Substitutions in a minibinder against endoribonuclease YbeY

The target is endoribonuclease YbeY from Chloroflexota: MSIKVLNHKHEITMTRQQESIIRKAAEYTLYKENSSSKNVHVVITDDEEMQTLNFKFKGENTVTDVLSFNNNTDNEQNWPPNDLEFENILGEVVICLPQVVRQSLNKNVNLSRELALLTIHGILHLLGYDHETQNEEYIMFGKTSNILNKIYPNE

The starting minibinder is: MLSAAASEYDEESAEYFRAAARIYLKAYKKTGDPEFKELLREALELFREARKNGKPGPGDEVIERYFEEEILQ

This is the structural model for those sequences.
């Protein structure tokens, strides 16, 4: 597996520890889900770009913390077969670091733990887990909590 | 675009612009919003700039050609 954590926003400073936590959370989630052969891009963005993506992609004109862009489109020919065969990219997880900082402060939780939680959640979405129903949400929360507890035992 | 890169383009820049292009294509296919098509065009152009002095991947040329075909439609 290859987890690329990509940040080209000059105004966003991401520490080596934060990058390491995101990579560890993604790798462990793929391992637990029997998907160790998959590659993922985690893209770090800011409030303005996240709000634009969230509005145009989901119709919600707000900043959100994470969005996932899987390869499962409504039209199979939309994705090049070569991309799926050579690089084995599962998809992209987009994280708005400023929003995660604010919400970790508001919740009084550790920022690195919040980053891990959102990374796990984003990866599960790429793997096809959903939370459209209450039962699906419960399953996904349970998986997220289980994985997070392995990374942060007794927290 | 998710962010304009600095004037220094390297292999990490190429991966960023490819990820951006993938995101914008998916968003364009879902929404039909022409702004995503323009962002895809810009991301692909920046990807090409980053790859000029970088190390190409085995599927880069095919992926780039596919994205260009989507832009032309």
């Amino acid at each position: 597996m290859s987890i690329k954590v990509l940040n080209h926003k000059h105004e966003i400073t991401m520490t080596r520890q934060q990058e390491s936590i995101i990579r560890k959370a993604a790798e462990y989630t793929l391992y637990k889900e029997n998907s160790s052969s998959k590659n993922v891009h985690v893209v770090i963005t800011d409030d303005e770009e996240m709000q634009t993506l969230n509005f145009k992609f989901k119709g919600e004109n707000t900043v959100t913390d994470v969005l996932s862009f899987n390869n499962n489109t409504d039209n199979e020919q939309n994705w090049p077969p070569n991309d799926l065969e050579f690089e084995n990219i599962l998809g992209e997880v987009v994280i708005c670091l400023p929003q995660v900082v604010r919400q970790s402060l508001n919740k009084n939780v550790n920022l690195s733990r919040e980053l891990a939680l959102l990374t796990i959640h984003g990866i599960l979405h790429l793997l096809g887990y959903d939370h459209e129903t209450q039962n699906e949400e419960y399953i996904m929360f349970g998986k997220t909590s289980n994985i997070l507890n392995k990374i942060y035992p007794n927290e | 675009m998710l962010s304009a890169a600095a004037s220094e383009y390297d292999e990490e820049s190429a991966e960023y612009f490819r990820a951006a292009a993938r995101i914008y294509l998916k968003a364009y296919k879902k929404t039909g919003d022409p702004e995503f098509k323009e962002l895809l065009r810009e991301a692909l152009e920046l990807f090409r700039e980053a790859r000029k002095n970088g190390k190409p991947g085995p599927g880069d040329e095919v992926i780039e050609r596919y994205f260009e075909e989507e832009i032309l439609q």

Every structure and outcome here comes from computational prediction, not from laboratory measurement.

Binder Ala4 has no steady target contact, while Lys26 lies against target Trp79, hydrogen-bonds to Asn71 and the Phe69 and Asn70 backbone, and forms a salt bridge with Glu92. True or false: p.Ala4His/p.Lys26Tyr weakens predicted binding.

Result: False; it is about equal, and only improvements are carried forward. Tyr26 trades the polar bonds for wider packing that includes target Phe57 and Thr73, and His4 hydrogen-bonds to the target's His8 backbone. Gains may offset losses.

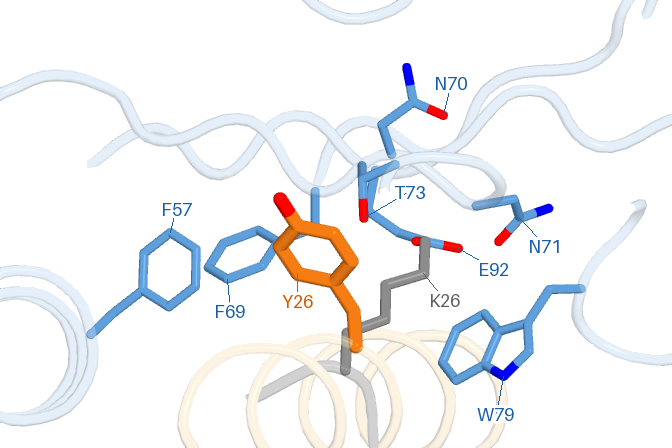
Here p.Lys26Tyr appears near target Phe69, Trp79 and Glu92, with the old side chain gray, the new orange and target residues blue. Dashes in these pictures mark polar contacts in a single prediction; a bond that most other predictions lack is treated as absent in the text.

Binder Phe36 rests on target Leu53 and Lys56; Ala6 makes no lasting contact. Would p.Ala6Gly/p.Phe36Tyr help or hurt the modelled interaction?

Result: Hurt, badly. Tyr36 keeps only target Lys56. A polar group may be unwelcome here, or glycine may loosen the binder's first helix.

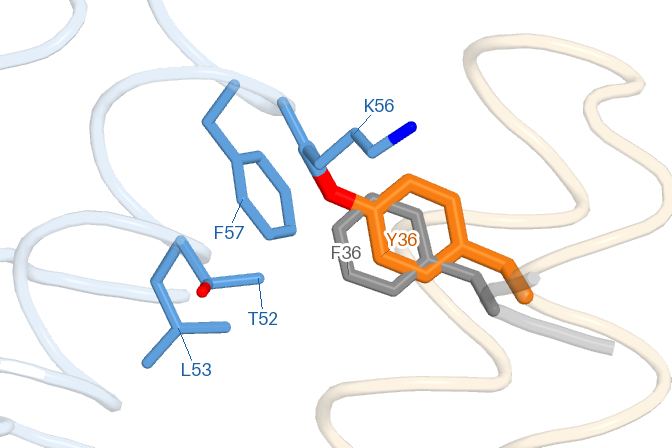
The substitution p.Phe36Tyr is shown with target Leu53, Lys56 and Phe57.

Binder Lys26 has its bonds around target Asn71 and Glu92, and loop residue Pro58 has no steady partner. Does p.Lys26Trp/p.Pro58Gly at least match the starting design's predicted binding?

Result: No, it falls short. Trp26 meets target Phe57, Phe69 and Trp79 and bonds to the Asn70 backbone, while Gly58 grazes target Leu84. Losing the salt bridge may go uncompensated in this pairing.

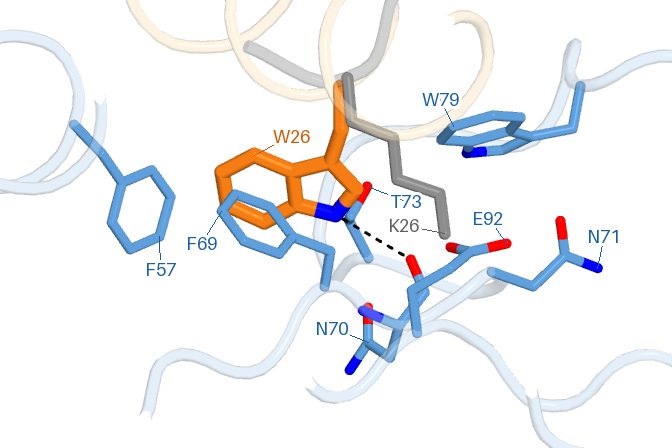
Target Phe57, Asn70, Trp79 and Glu92 accompany p.Lys26Trp.

Binder Ala20, in helix 2, has no regular contact, and loop residue Gly59 only brushes target Phe86. How does p.Ala20Met/p.Gly59His stack up against the start?

Result: Ahead in predicted binding, so it becomes the best design so far. The binder shifts, His59 settles against target Phe86, and Met20 lightly touches target Val43 and Glu49. Either larger side chain may help by covering more surface.

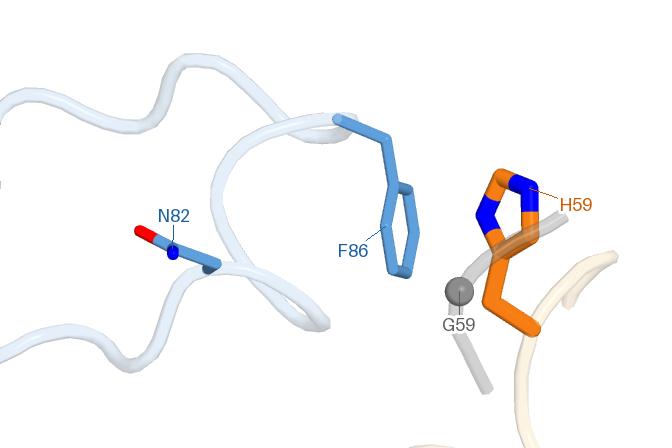
This view shows p.Gly59His with target Asn82 and Phe86.

Binder Tyr16 now hydrogen-bonds to target Glu49, Leu25 touches target Trp79, Lys26 pairs with target Glu92, and Phe36 meets target Lys56 and Phe57. Can p.Tyr16Phe/p.Leu25Tyr/p.Lys26His/p.Phe36His be regarded as beneficial?

Result: No, it is predicted to be very detrimental. In a shifted pose, Tyr25 still touches target Trp79, but Phe16 loses the hydrogen bond, His26 keeps only target Asn71, and His36 only target Lys56. These losses probably add up.

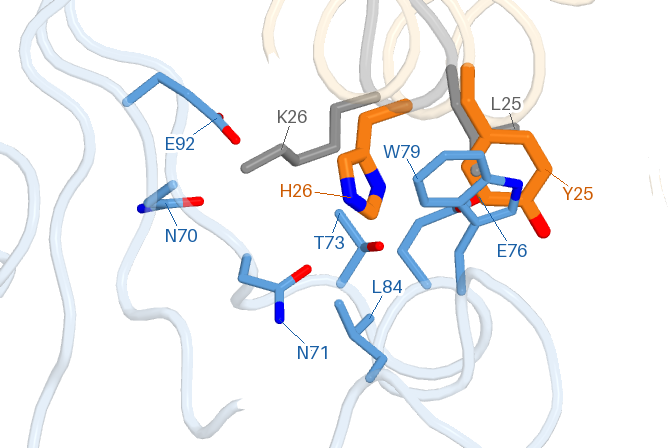
Both p.Lys26His and p.Leu25Tyr appear with target Asn71, Trp79 and Glu92.

Binder Ser13 grazes target His8, and Tyr66, in helix 4, lies on target Trp79, Pro81 and Leu84. Does p.Ser13Ala/p.Tyr66Phe make a weaker binder?

Result: No, predicted binding is essentially unchanged. Ala13 still grazes target His8, and Phe66 sits on target Trp79 and Pro80, suggesting that neither hydroxyl is needed.

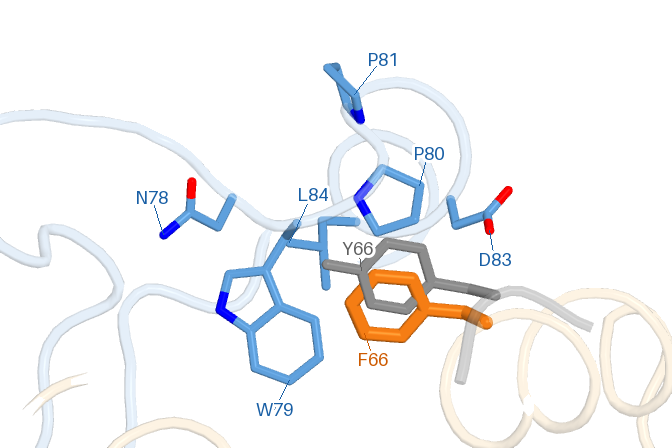
Target Trp79, Pro80, Pro81 and Leu84 frame p.Tyr66Phe.

Binder Lys29 touches target Thr73, and Glu35 forms a salt bridge with target Lys56. True or false: p.Lys29Arg/p.Glu35Asp is predicted to bind less well than the best design so far.

Result: False; it does about as well. Arg29 reaches target Trp79 and the Asn78 backbone, while Asp35 keeps the bridge. Preserving both charges may explain the tie.

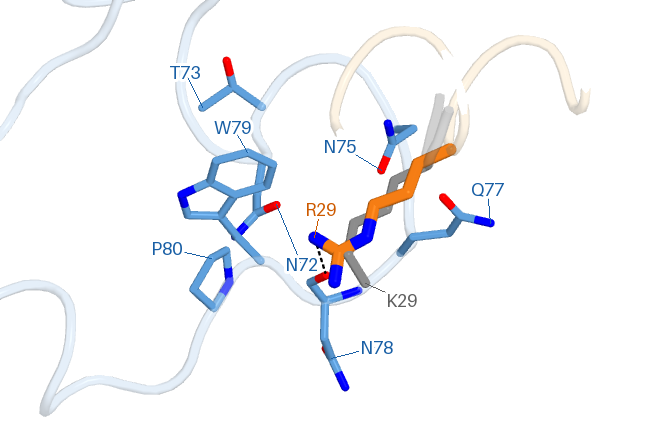
Here p.Lys29Arg is drawn with target Thr73, Asn78 and Trp79.

Binder Ser13 and Phe17 adjoin target His8, Ile23 presses against target Phe69 and Glu92, and Tyr66 covers the target's Trp79 loop. Would p.Ser13Tyr/p.Phe17Glu/p.Ile23Lys/p.Tyr66Phe help or hurt?

Result: Hurt, with far weaker predicted binding. No reliable pose emerges, so the new contacts are unknown. Putting charges at two hydrophobic contact positions is a plausible cause.

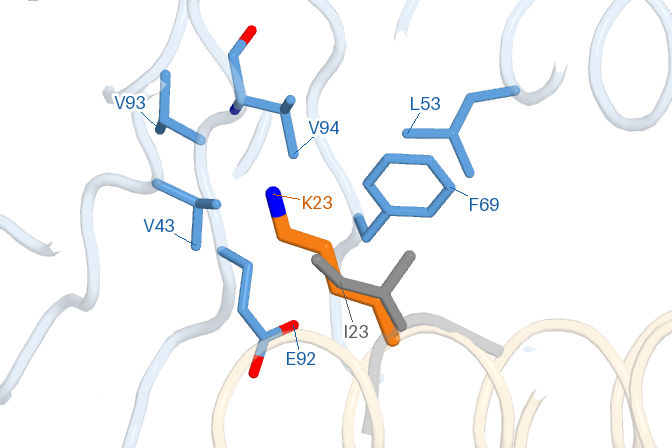
Overlaid on the earlier pose, p.Ile23Lys appears with target Leu53, Phe69 and Glu92.

Binder Ser7 has no steady partner, and Lys29 touches target Thr73. We need a design at least as good as the best so far; does p.Ser7Asp/p.Lys29Leu clear that bar?

Result: Yes, it is a predicted match. Asp7 stays free, and Leu29 leans on target Asn78 and Trp79, so the charge at position 29 seems dispensable.

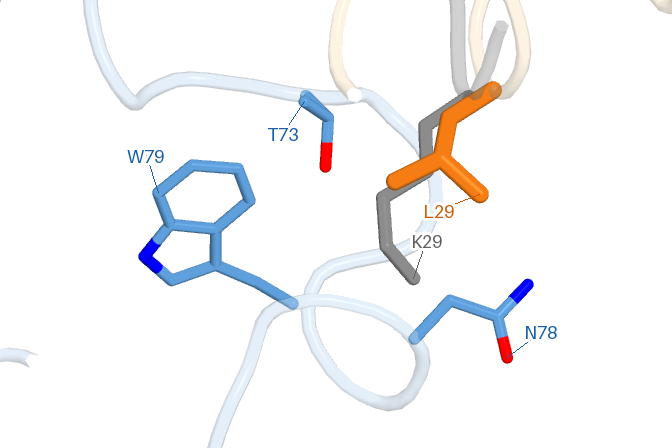
Target Thr73, Asn78 and Trp79 are shown around p.Lys29Leu.

Binder Ile23 contacts target Phe69 and Glu92, while Tyr24 meets target Leu53. How does p.Ile23His/p.Tyr24Leu compare with the best design so far?

Result: Behind it in predicted binding. The pose moves, both new residues reach target Phe57, and His23 keeps target Phe69 and hydrogen-bonds to Glu92. That bond may not repay the loss of a nonpolar side chain, though Leu24 could share the blame.

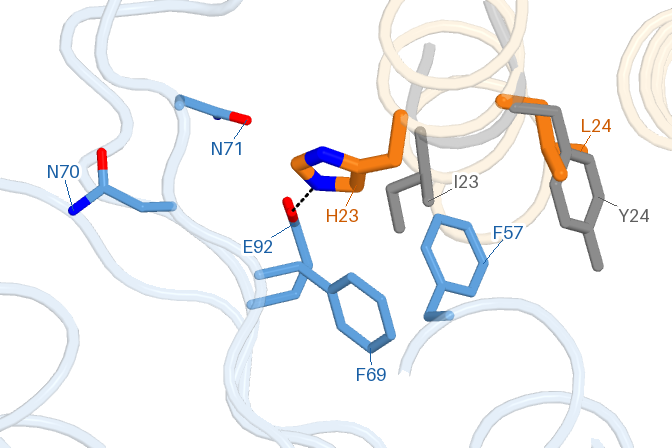
With the old binder overlaid on the new pose, p.Ile23His/p.Tyr24Leu appears beside target Phe57, Phe69 and Glu92.

Binder Phe17 lies against target His8, and His59 against target Phe86. Can p.Phe17Leu/p.His59Ile be considered beneficial?

Result: No, it is detrimental to computed binding. Leu17 holds no steady contact, and Ile59 touches target Glu85 instead. Lost packing between rings, at either site, may be responsible.

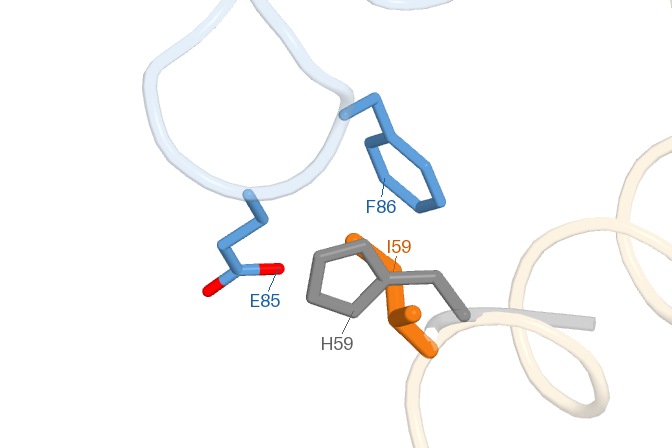
This view shows p.His59Ile with target Glu85 and Phe86.

Binder Lys29 touches target Thr73, Asp33 brushes target Lys56, Phe36 meets target Lys56 and Phe57, and Tyr66 covers the target's Trp79 loop. Does p.Lys29Arg/p.Asp33Asn/p.Phe36Leu/p.Tyr66Phe make a weaker binder?

Result: No, a stronger one by prediction, and all four substitutions are kept. Asn33 hydrogen-bonds to the target's Lys56 backbone, while the other three lose contacts. The pose shifts, bringing binder Met20 onto target Glu49 and Ile23 onto target Leu53. This reseating may explain the gain, but no single substitution can be credited.

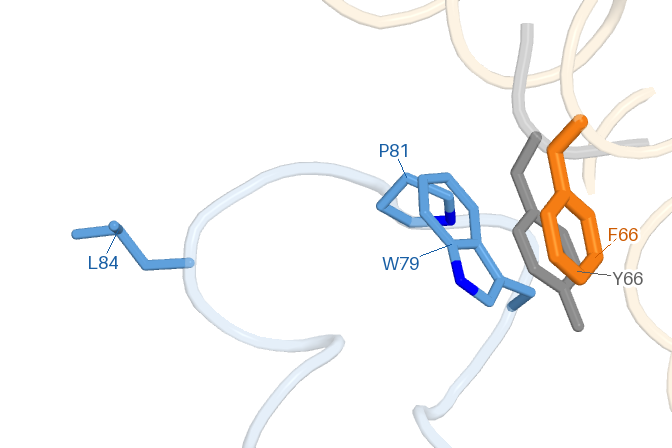
Target Trp79, Pro81 and Leu84 accompany p.Tyr66Phe.

Binder Arg22 hydrogen-bonds to target His41, forms a salt bridge with Glu92 and touches Trp79 and Phe86; binder Glu64 has no steady partner. True or false: p.Arg22Phe/p.Glu64Val lowers predicted binding.

Result: False; it improves, and this becomes the best design so far. Phe22 nestles among target Trp79, Pro80 and Phe86, and binder Arg29 and Glu70 gain hydrogen bonds to target Asn78. A ring probably suits this nonpolar patch, though Val64, still without contact, could act indirectly.

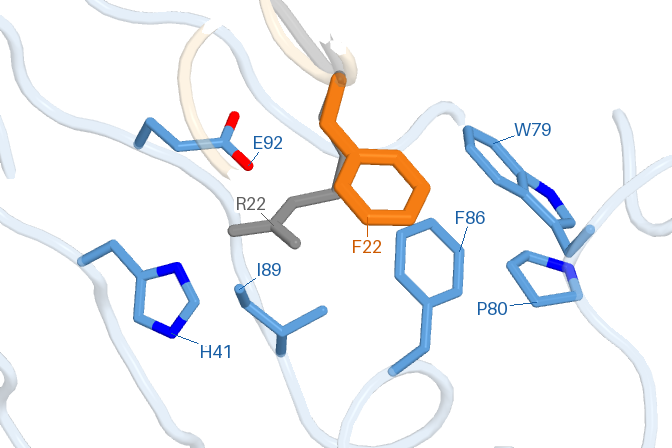
Here p.Arg22Phe appears with target His41, Trp79, Phe86 and Glu92.

Neither Ala14 nor Phe17 of the binder now holds a steady contact. Would p.Ala14Ser/p.Phe17Tyr help or hurt modelled binding?

Result: Neither, really. Ser14 stays free and Tyr17 reaches target His8, a contact that seems to add little in this pose.

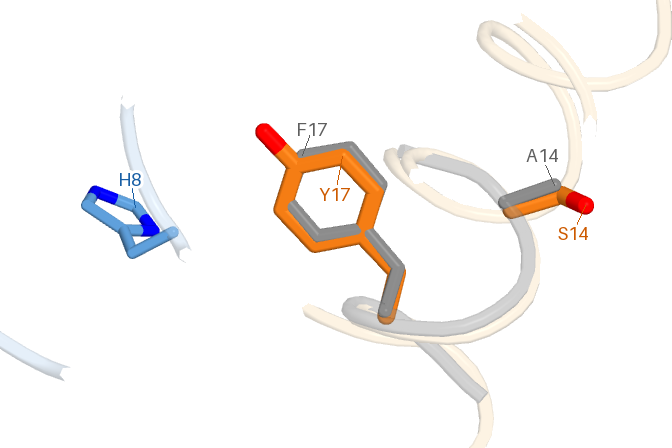
Target His8 is drawn with p.Ala14Ser/p.Phe17Tyr.

Binder Tyr16 lies across target Leu6, Asn7, His8 and Val43 and hydrogen-bonds to Glu49; binder Glu35 pairs with target Lys56. Does p.Tyr16His/p.Glu35Asp reach the standard of the best design so far?

Result: Yes, predicted binding is about equal. His16 packs only against target His8, but the hydrogen bond and the salt bridge both survive, which may be enough.

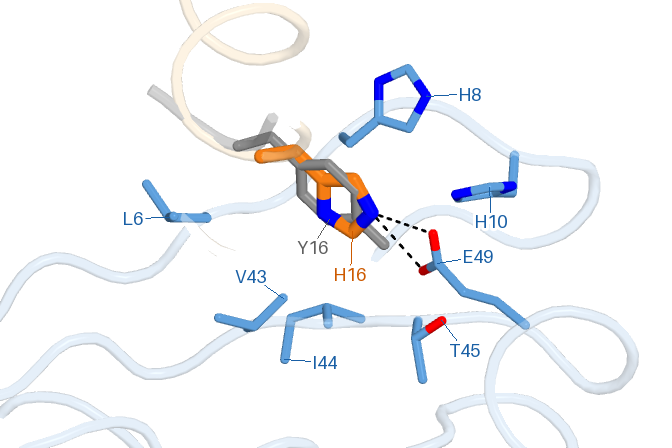
The substitution p.Tyr16His is shown with target Leu6, His8, Val43 and Glu49.

Binder Glu15 touches target Leu6, and Ile23 sits among target Leu53, Phe69, Glu92 and Val94; binder Glu8 and Ile63 lack steady contacts. How does p.Glu8Gln/p.Glu15Trp/p.Ile23Asn/p.Ile63Trp stack up against the best design so far?

Result: Far behind in predicted binding. In an altered pose, Trp15 adds target His41 and Val43 and Trp63 reaches the target's Trp79 loop, but Asn23 touches only target Phe57 and Phe69. Polarity at position 23 is again suspect, although the bulky tryptophans may also displace the binder.

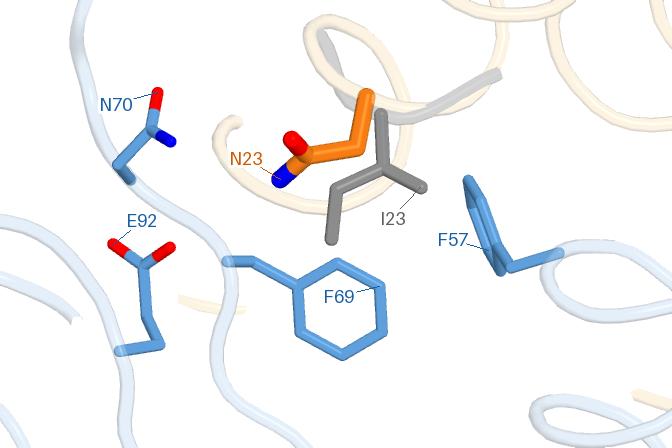
With the old binder overlaid on the new pose, p.Ile23Asn appears near target Phe57, Phe69 and Glu92.

Binder Glu8, Asp10 and Leu25 currently have no lasting contacts, while Glu35 pairs with target Lys56. Can p.Glu8Asp/p.Asp10Glu/p.Leu25Tyr/p.Glu35Leu be regarded as beneficial?

Result: No, it is inconsequential for predicted binding. Tyr25 reaches target Trp79, and Leu35 touches target Lys56 without a salt bridge. That bridge may be minor, or new contacts may compensate.

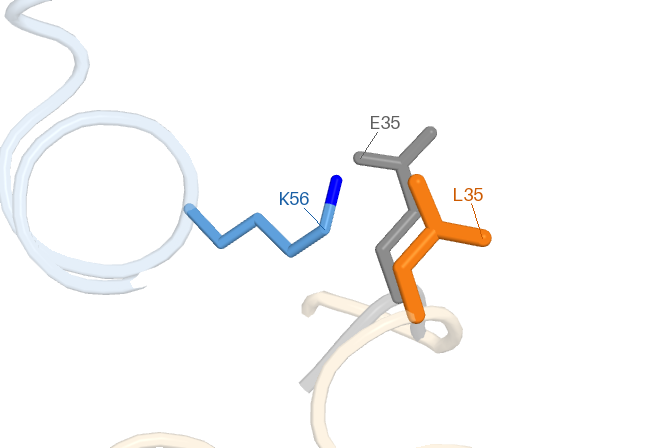
Target Lys56 is shown beside p.Glu35Leu.

The best design overall, predicted to bind far better than the start, carries p.Ala20Met/p.Arg22Phe/p.Lys29Arg/p.Asp33Asn/p.Phe36Leu/p.Gly59His/p.Glu64Val/p.Tyr66Phe: MLSAAASEYDEESAEYFRAMAFIYLKAYRKTGNPELKELLREALELFREARKNGKPGPHDEVIVRFFEEEILQ

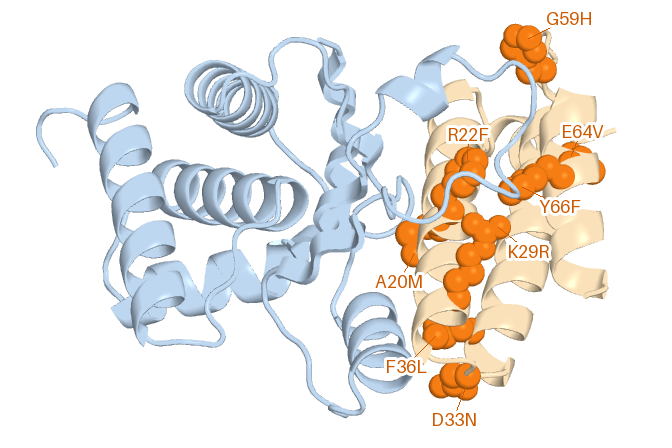
The whole complex shows the target in pale blue and the binder in pale orange, with changed side chains as orange spheres.

What, then, does this target want? The predictions favor an interface carried by binder helix 2: nonpolar Ile23 against target Leu53, Phe69 and Val94; aromatic Phe22 against target Trp79, Pro80 and Phe86; Lys26 bonding to target Asn71 and Glu92; and tyrosine or histidine at position 16 bonding to target Glu49, with binder Met20 alongside. Around these, they favor binder Asn33 and Leu36 at target Lys56, and an aromatic residue 66 on target Trp79. Binder positions 29 and 35 appear tolerant.

The predictions disfavor designs with polar or charged residues at binder position 23, tryptophan or histidine at 26, tyrosine or histidine at 36, or both rings removed at 17 and 59. Because every substitution comes with others, each of these preferences remains an inference.